The starting design is a nanobody of 117 residues, set against a SiaC family regulatory phosphoprotein domain-containing protein from a Bacteroidales bacterium. The structures and mutation effects described here all come from calculation, not from experiment.

Target: MEPLVFEATSHLPEIVFNPDGRLKMEGRCIPEDVFKLFNPMIEYVRELHAANVTFDVNLEYFNTATSKKLMELFKTIDANNKVGSILINWHFEEGDEDSIDMAEIYEESLLRSEFRYHEYAEA

Starting nanobody: EVQLVESGGGLVQPGGSLRLSCAASGGAISSTPTGWFRQAPGKEREFVAAINVRGGLTAYADSVKGRFTISADNSKNTAYLQMNSLKPEDTAVYYCAKNLKTPNPDWGQGTLVTVSS

Computed backbone of the complex, before any changes:
């Protein structure tokens, strides 16, 4: 299983998904075709076999379509029986209440994924 | 500390059914998500199903979806795993767990399920 890598653009995040369970999504996420971006990621995590998953999410902005697909991505990891522990590191800017509120909604909707919240200073 | 006691394991033929129970004490079954995991000989422990009673949420591993049903009875402080259409590959020790969203879940002792003719 090879790493899944997407380079960031002004509208799409950097994606680095490793077969050892180290996952990253970083940047802005406002895709025109949310399925084209997310379907490869969802398929990747559905087939993932790793003792520990650590998913670092640092999205400075994302739209409603992304929000729904991100929930699906998290739920796919949450239900994957080939994954042992699951840790989602949610990074957010100080004072960004919308980001933290959304992350708490994700956390409440998942059954066995641990969330940790990492605040960083305002730019 | 929550204490968890599993029961209901046994020997069953392929295609058969079993119902596992997970009785909780020292905390409410509904306070955090409750899950079932299983470990076959020589394999790593794997996720089977989980329920969040307060949120009305369930999740299942793909390998058991449609065959297994997780539920809970708050009045008995007990979670259940109804296992139907059992296959030899379902043979494992089944563990109940709570506090799944933390680094140190609470685990039961396990109950053995053997699916064999």

Residues are numbered sequentially along each chain, not by an antibody scheme. The nanobody sits over the end of a target helix and the loop that follows. Its Pro33 (CDR1) and Ala50 (CDR2) rest on the target's Leu111, while Lys101 (CDR3) hydrogen-bonds to the target backbone at Glu107 and Leu110. The framework helps too: Glu46 hydrogen-bonds to the target's Asn81, and Phe47 lies against Ala79, Asn81 and Arg112.

Every mutation is in the nanobody, and the residues it is said to touch are the target's. Each mutant is built from and compared with the template, meaning the best design so far.

We begin with p.Ile51Gln/p.Asn52Pro/p.Leu57Ile/p.Thr102Val. In CDR2, Ile51 grazes Leu111, Asn52 grazes Glu108 and Leu111, and Leu57 rests on Ser109. Thr102 in CDR3 just reaches Glu114. The mutations leave the predicted hold on the target far looser, with no reliable pose. Proline restricts the backbone and may distort CDR2.

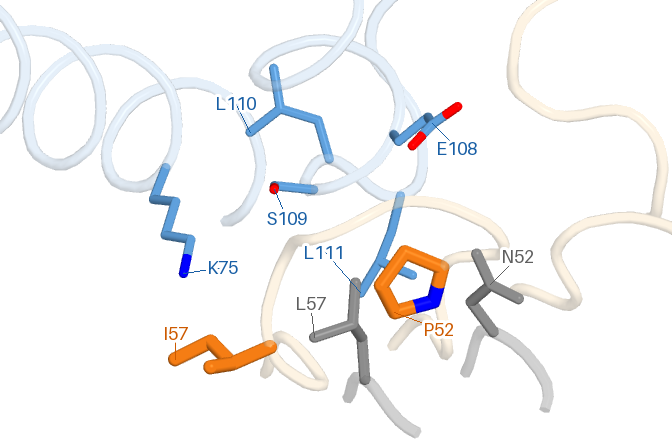
Mutations p.Leu57Ile/p.Asn52Pro overlaid on the template pose, with old side chains gray, new ones orange, and target residues including Glu108, Ser109 and Leu111 blue. These views use one predicted model apiece and draw its polar contacts as dashes; a bond that most other predictions lack is treated as absent in the text.

Next, p.Ile51Asn/p.Asn52Ser/p.Lys101Tyr changes two light CDR2 contacts and the lysine, which lies along Leu111, Arg112 and Ser113 besides bonding to the backbone. The predicted effect is that binding gets much weaker. No convincing complex emerges, perhaps because tyrosine cannot imitate a flexible chain whose charged tip suits the exposed carbonyls at a helix end.

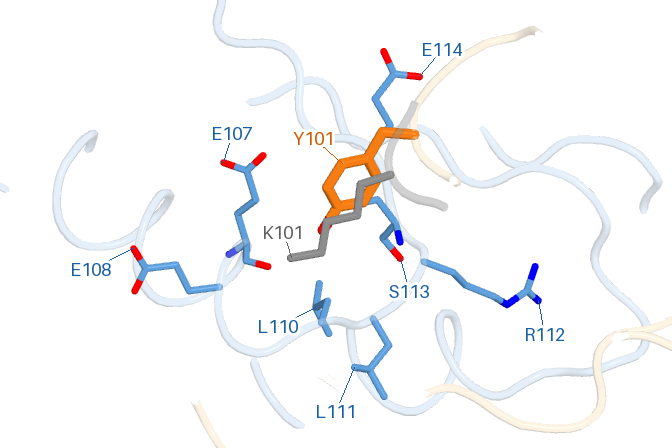
Mutation p.Lys101Tyr overlaid on the template pose near the target's Glu107, Leu110 and Arg112.

In p.Leu57Ser/p.Thr58Asp/p.Leu100Phe/p.Pro103Gly, the outgoing CDR2 residues lean on Ser109 and brush Leu111, respectively, while Leu100 and Pro103 in CDR3 meet Arg112 and Glu114. What this produces is far weaker predicted binding and an uncertain placement. Serine offers less packing surface and glycine loosens a loop, and either could matter.

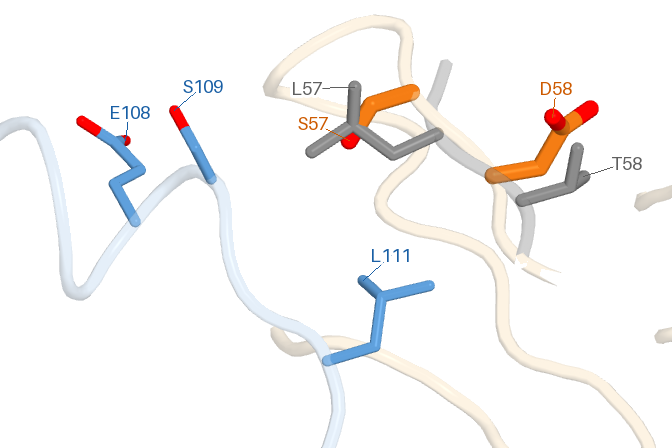
Mutations p.Leu57Ser/p.Thr58Asp beside the target's Glu108, Ser109 and Leu111.

With p.Asn52Gln/p.Val53Ile/p.Gly55Leu/p.Thr102Ser, two residues with only glancing contacts change, along with Val53 and Gly55 in CDR2, which have no steady partner. Afterward the predicted affinity is higher, and this mutant becomes the template. Leu55 now lies against Glu108, Gln52 skims Leu111, and Ile53 and Ser102 make no lasting contact. Leucine covering the hydrocarbon part of the glutamate is a plausible reason, though it is not tested alone.

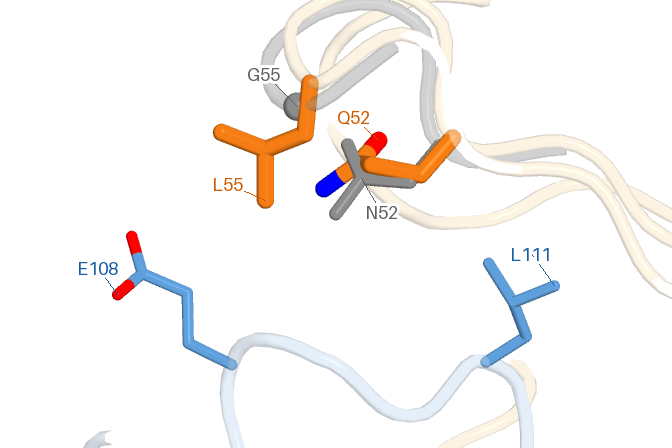
Mutations p.Asn52Gln/p.Gly55Leu beside the target's Glu108 and Leu111.

On this template, p.Thr58Asn/p.Ala59Arg/p.Leu100Lys replaces a threonine at the edge of Leu111, a CDR2 alanine pressed against it, and the leucine on Arg112. The set appears highly detrimental to predicted binding, and the pose is unresolved. Arginine may be too long for the alanine's space, and the new positive charges may repel Arg112.

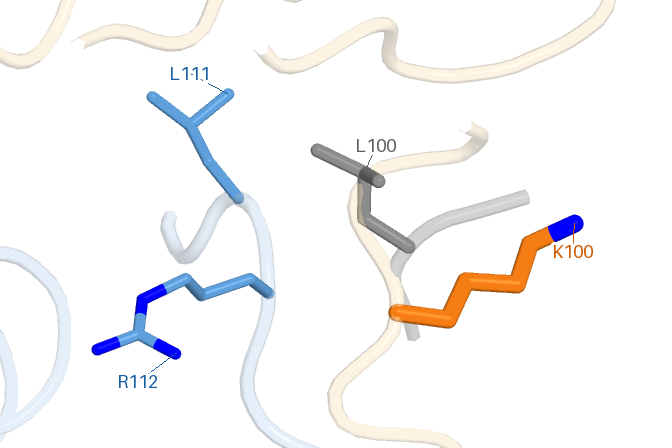
Mutation p.Leu100Lys overlaid on the template pose near the target's Leu111 and Arg112.

The mutant p.Leu57Gln/p.Thr58Ile/p.Ala59Lys/p.Leu100Ile alters the CDR2 stretch facing Ser109 and Leu111, plus the Arg112 contact. My guess from the modelling is that it greatly weakens binding. There is no trustworthy pose, but placing polar and charged groups near the greasy Leu111 could be costly.

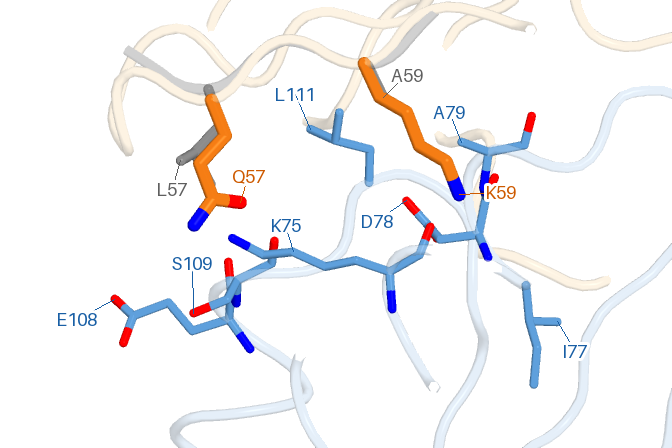
Mutations p.Leu57Gln/p.Ala59Lys overlaid on the template pose near the target's Asp78, Ser109 and Leu111.

Then comes p.Pro33Tyr/p.Ile51Leu/p.Leu100Met. Pro33 sits on Leu111, Ile51 just reaches it, and Leu100 meets Arg112. The modelled grip is far looser, without a dependable pose. Tyrosine is the most drastic swap, and its ring may not fit where the compact proline does.

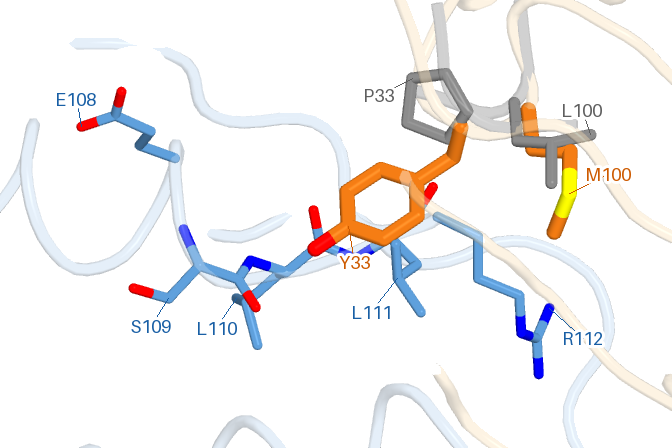
Mutations p.Pro33Tyr/p.Leu100Met overlaid on the template pose near the target's Leu111 and Arg112.

In p.Pro33Leu/p.Gln52Tyr/p.Leu55Phe/p.Leu57Phe, the old residues at 33 and 52 touch Leu111, and the leucines touch Glu108 and Ser109. Binding is expected to get much weaker. The nanobody finds no clear position, possibly because all these larger side chains crowd one patch.

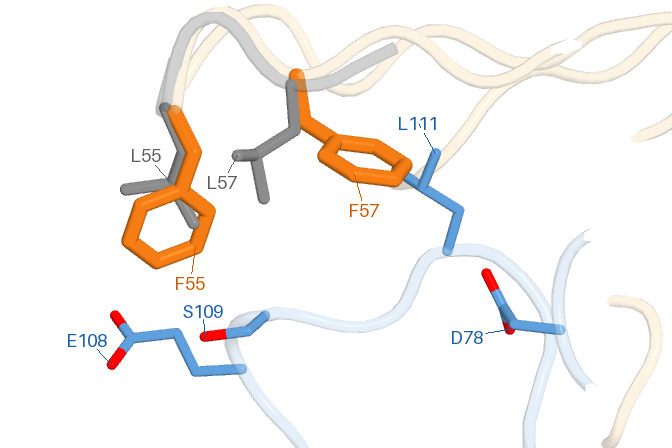
Mutations p.Leu57Phe/p.Leu55Phe overlaid on the template pose near the target's Glu108, Ser109 and Leu111.

The mutations p.Gln52Ala/p.Leu55His/p.Leu100Ile act on a faint contact with Leu111 and firmer ones with Glu108 and Arg112. They produce much weaker computed binding, in a different pose. Ala52 now meets Met102, Ile100 meets Glu104, and His55 hydrogen-bonds to Ser67 and Asp98 while lying against Asp98 and Met102. These new contacts seemingly do not make up for the old arrangement.

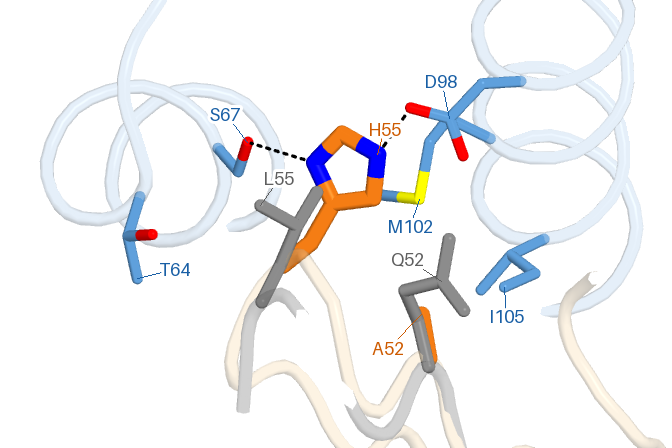
Mutations p.Leu55His/p.Gln52Ala with the template overlaid on the mutant's pose, near the target's Ser67, Asp98 and Met102.

With p.Leu55Trp/p.Leu57Ile/p.Leu100Ile, the leucines on Glu108, Ser109 and Arg112 all give way to other hydrophobic residues. Predicted affinity is then far lower, and the placement is doubtful. Shape presumably matters as well as greasiness: tryptophan is broad, and isoleucine branches closer to the backbone than leucine.

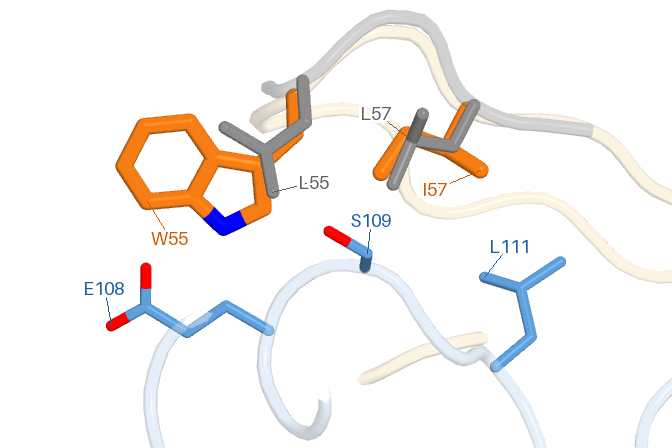
Mutations p.Leu57Ile/p.Leu55Trp beside the target's Glu108, Ser109 and Leu111.

Another combination, p.Pro33Phe/p.Leu55Tyr/p.Leu100Met, changes residues resting on Leu111, Glu108 and Arg112. It appears very harmful to modelled binding and yields no credible pose. Rigid rings at 33 and 55 may take more room than the site allows.

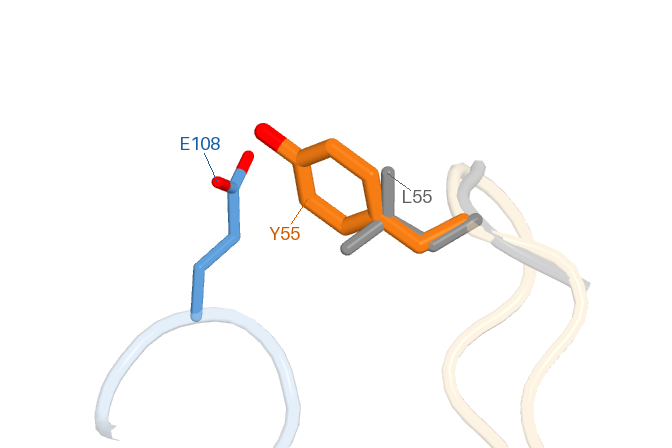
Mutation p.Leu55Tyr overlaid on the template pose near the target's Glu108.

In p.Leu57Pro/p.Leu100Pro/p.Lys101Ala, prolines replace the leucines on Ser109 and Arg112, and alanine replaces the lysine bonded to Glu107 and Leu110. I expect binding to weaken sharply, and no firm pose is found. Alanine cannot make the lysine's side-chain bonds, and the prolines could also bend both loops.

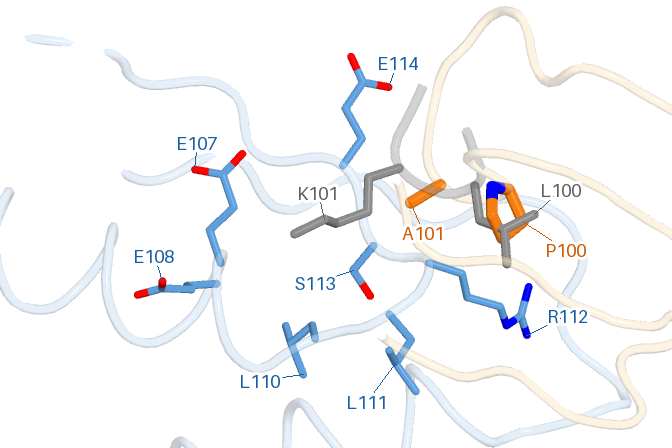
Mutations p.Lys101Ala/p.Leu100Pro overlaid on the template pose near the target's Glu107, Leu110 and Arg112.

The mutant p.Pro33Phe/p.Ile51Ser/p.Leu57Lys changes the proline on Leu111, the isoleucine at its margin, and the leucine on Ser109. It leaves the predicted hold much looser and the pose undetermined. Bulk at 33 is again a suspect, as is a lysine near the target's own Lys75.

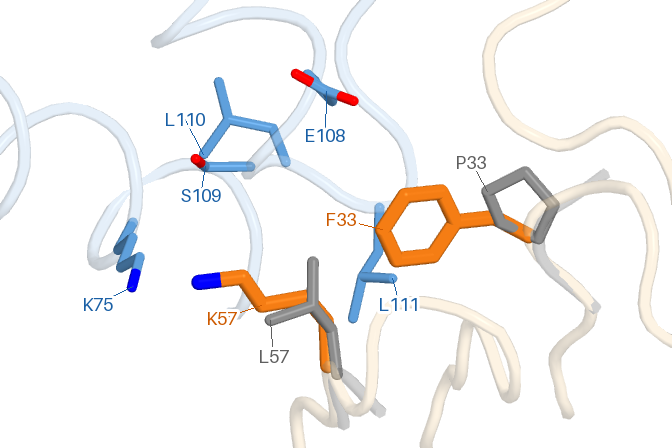
Mutations p.Leu57Lys/p.Pro33Phe overlaid on the template pose near the target's Lys75, Ser109 and Leu111.

For p.Pro33Leu/p.Ala59Tyr/p.Pro103Asp, the starting points are two small residues against Leu111 and a proline that now only skims Glu114. Binding is predicted to become far weaker. No pose stands out. Larger neighbors may shut Leu111 out, and aspartate could repel Glu114.

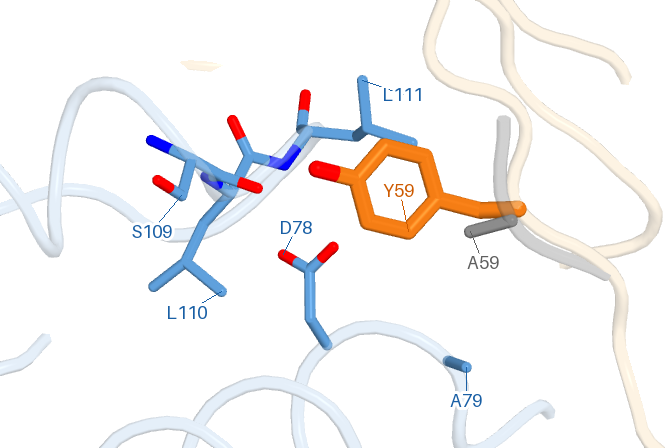
Mutation p.Ala59Tyr overlaid on the template pose near the target's Ala79, Leu110 and Leu111.

Within CDR2, p.Ile51Val/p.Leu57Ile/p.Thr58Ser/p.Ala59Asp alters light Leu111 contacts at 51 and 58, the Ser109 contact at 57, and the closer Leu111 contact at 59. This gives weaker predicted binding. Val51 and Ser58 still brush Leu111, and Ile57 reaches both Ser109 and Leu111, but Asp59 only grazes Ala79 and Leu111. A carboxylate is probably a poorer neighbor for leucine than alanine's methyl group.

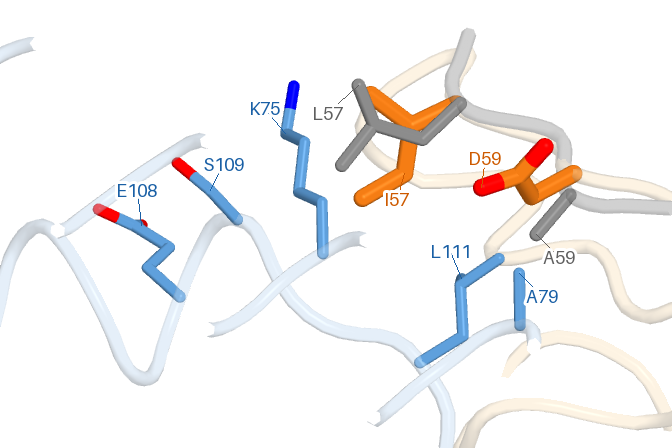
Mutations p.Leu57Ile/p.Ala59Asp beside the target's Ala79, Ser109 and Leu111.

The set p.Ile51Val/p.Leu55Ile/p.Leu57Met/p.Thr58Phe revisits the two residues bordering Leu111 and the leucines on Glu108 and Ser109. Computed affinity ends up much lower. Met57 spreads over Ser109, Leu110 and Leu111, while Val51 and Phe58 remain marginal. Ile55 hardly reaches Glu108, and the framework's Glu46 stops packing against Asn81. Those losses may contribute, but they do not clearly explain so large a drop.

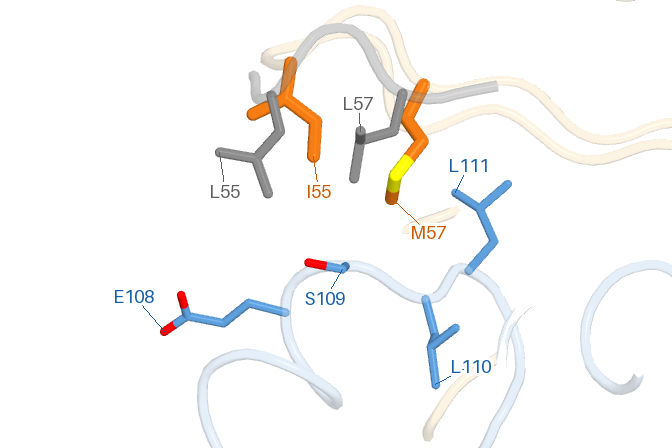
Mutations p.Leu57Met/p.Leu55Ile beside the target's Glu108, Ser109, Leu110 and Leu111.

In p.Gln52Asn/p.Arg54Ser/p.Leu100Phe, the glutamine skimming Leu111 reverts to asparagine, a CDR2 arginine with no steady partner shrinks, and the leucine on Arg112 becomes aromatic. This appears beneficial to predicted binding, and the mutant becomes the template. The pose shifts, and Asn52 hydrogen-bonds to the backbone of Ser109. The nanobody's Pro33 and Leu55 also gain Ser109, and Leu57 gains Lys75. Meanwhile, Glu46 lets go of Asn81 and Phe47 leaves Ala79.

Neither Ser54 nor Phe100 holds a steady contact, so the gain probably comes from a better seat for CDR2. Asn52 lacked this bond in the starting design, which suggests that it depends on the surrounding changes.

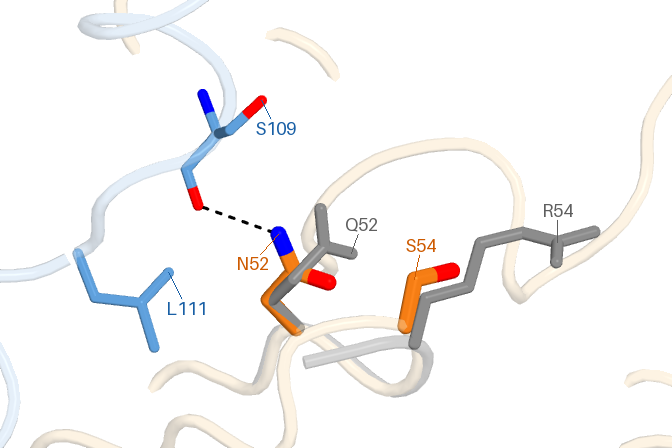
Mutations p.Gln52Asn/p.Arg54Ser with the preceding template overlaid on the mutant's pose, near the target's Ser109 and Leu111.

From here, p.Ile51Tyr/p.Asn52Gly/p.Leu55Phe/p.Leu57Phe replaces the isoleucine grazing Leu111, the asparagine bonded to Ser109, and both CDR2 leucines. Leu55 now lies on Lys75 and Ser109, and Leu57 nestles among Lys75, Asp78, Ala79, Leu110 and Leu111. My prediction is that binding weakens greatly, with no reliable pose. Glycine has no side chain to bond with, and the rings may overfill the leucines' spaces.

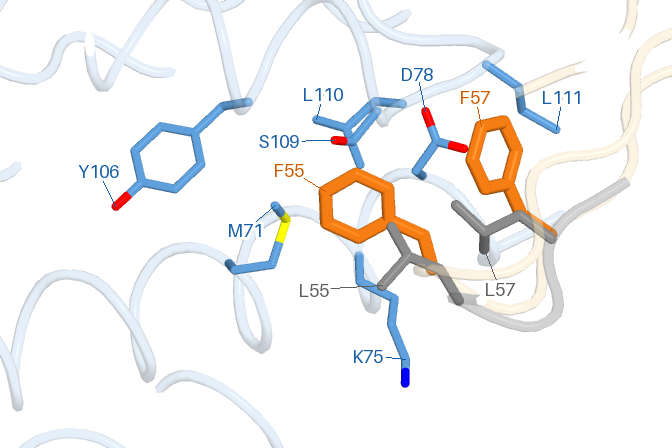
Mutations p.Leu57Phe/p.Leu55Phe overlaid on the template pose near the target's Lys75, Asp78, Ser109 and Leu111.

The mutant p.Asn52Tyr/p.Leu55Tyr/p.Asn99Thr changes the same asparagine, the leucine on Lys75 and Ser109, and a CDR3 residue just touching Glu108. The expected hold is far looser, and the complex is unresolved. Tyrosine can form hydrogen bonds, but its hydroxyl probably sits too far out to stand in for Asn52.

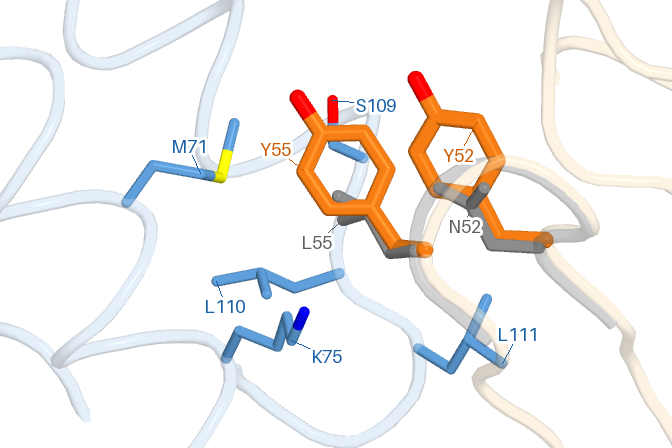
Mutations p.Leu55Tyr/p.Asn52Tyr overlaid on the template pose near the target's Met71, Lys75 and Ser109.

The best design overall is therefore the template that carries p.Val53Ile/p.Arg54Ser/p.Gly55Leu/p.Leu100Phe/p.Thr102Ser relative to the start. Its interface is modelled with confidence, and its predicted binding is far better than the starting nanobody's.

Final nanobody: EVQLVESGGGLVQPGGSLRLSCAASGGAISSTPTGWFRQAPGKEREFVAAINISLGLTAYADSVKGRFTISADNSKNTAYLQMNSLKPEDTAVYYCAKNFKSPNPDWGQGTLVTVSS

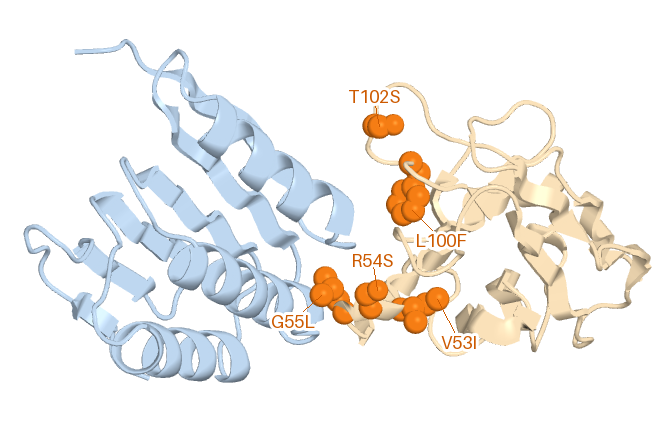
The whole final complex, with the target pale blue, the nanobody pale orange, and side chains that differ from the start as orange spheres.

So what does this target want? Mutations always came in groups, so each preference is an inference. The predictions favor surrounding the target's Leu111 with compact nonpolar residues, here the nanobody's Pro33, Ala50 and Ala59. They favor leucine at nanobody positions 55 and 57, covering the target surface from Lys75, Asp78 and Ala79 across to Ser109, Leu110 and Leu111. They also favor side chains that can hydrogen-bond to the target's backbone: a short Asn52 for Ser109, and a long Lys101 for Glu107, Leu110 and Ser113. The framework's contact with Asn81 and the packing of position 100 on Arg112 seem dispensable in the final pose.

The predictions argue against bulk at nanobody position 33, bulk or charge at 59, aromatic rings at 52, 55 and 57, new prolines in the binding loops, and giving up Lys101. Even close relatives of leucine at 55 and 57 appear only in mutants predicted to bind less well.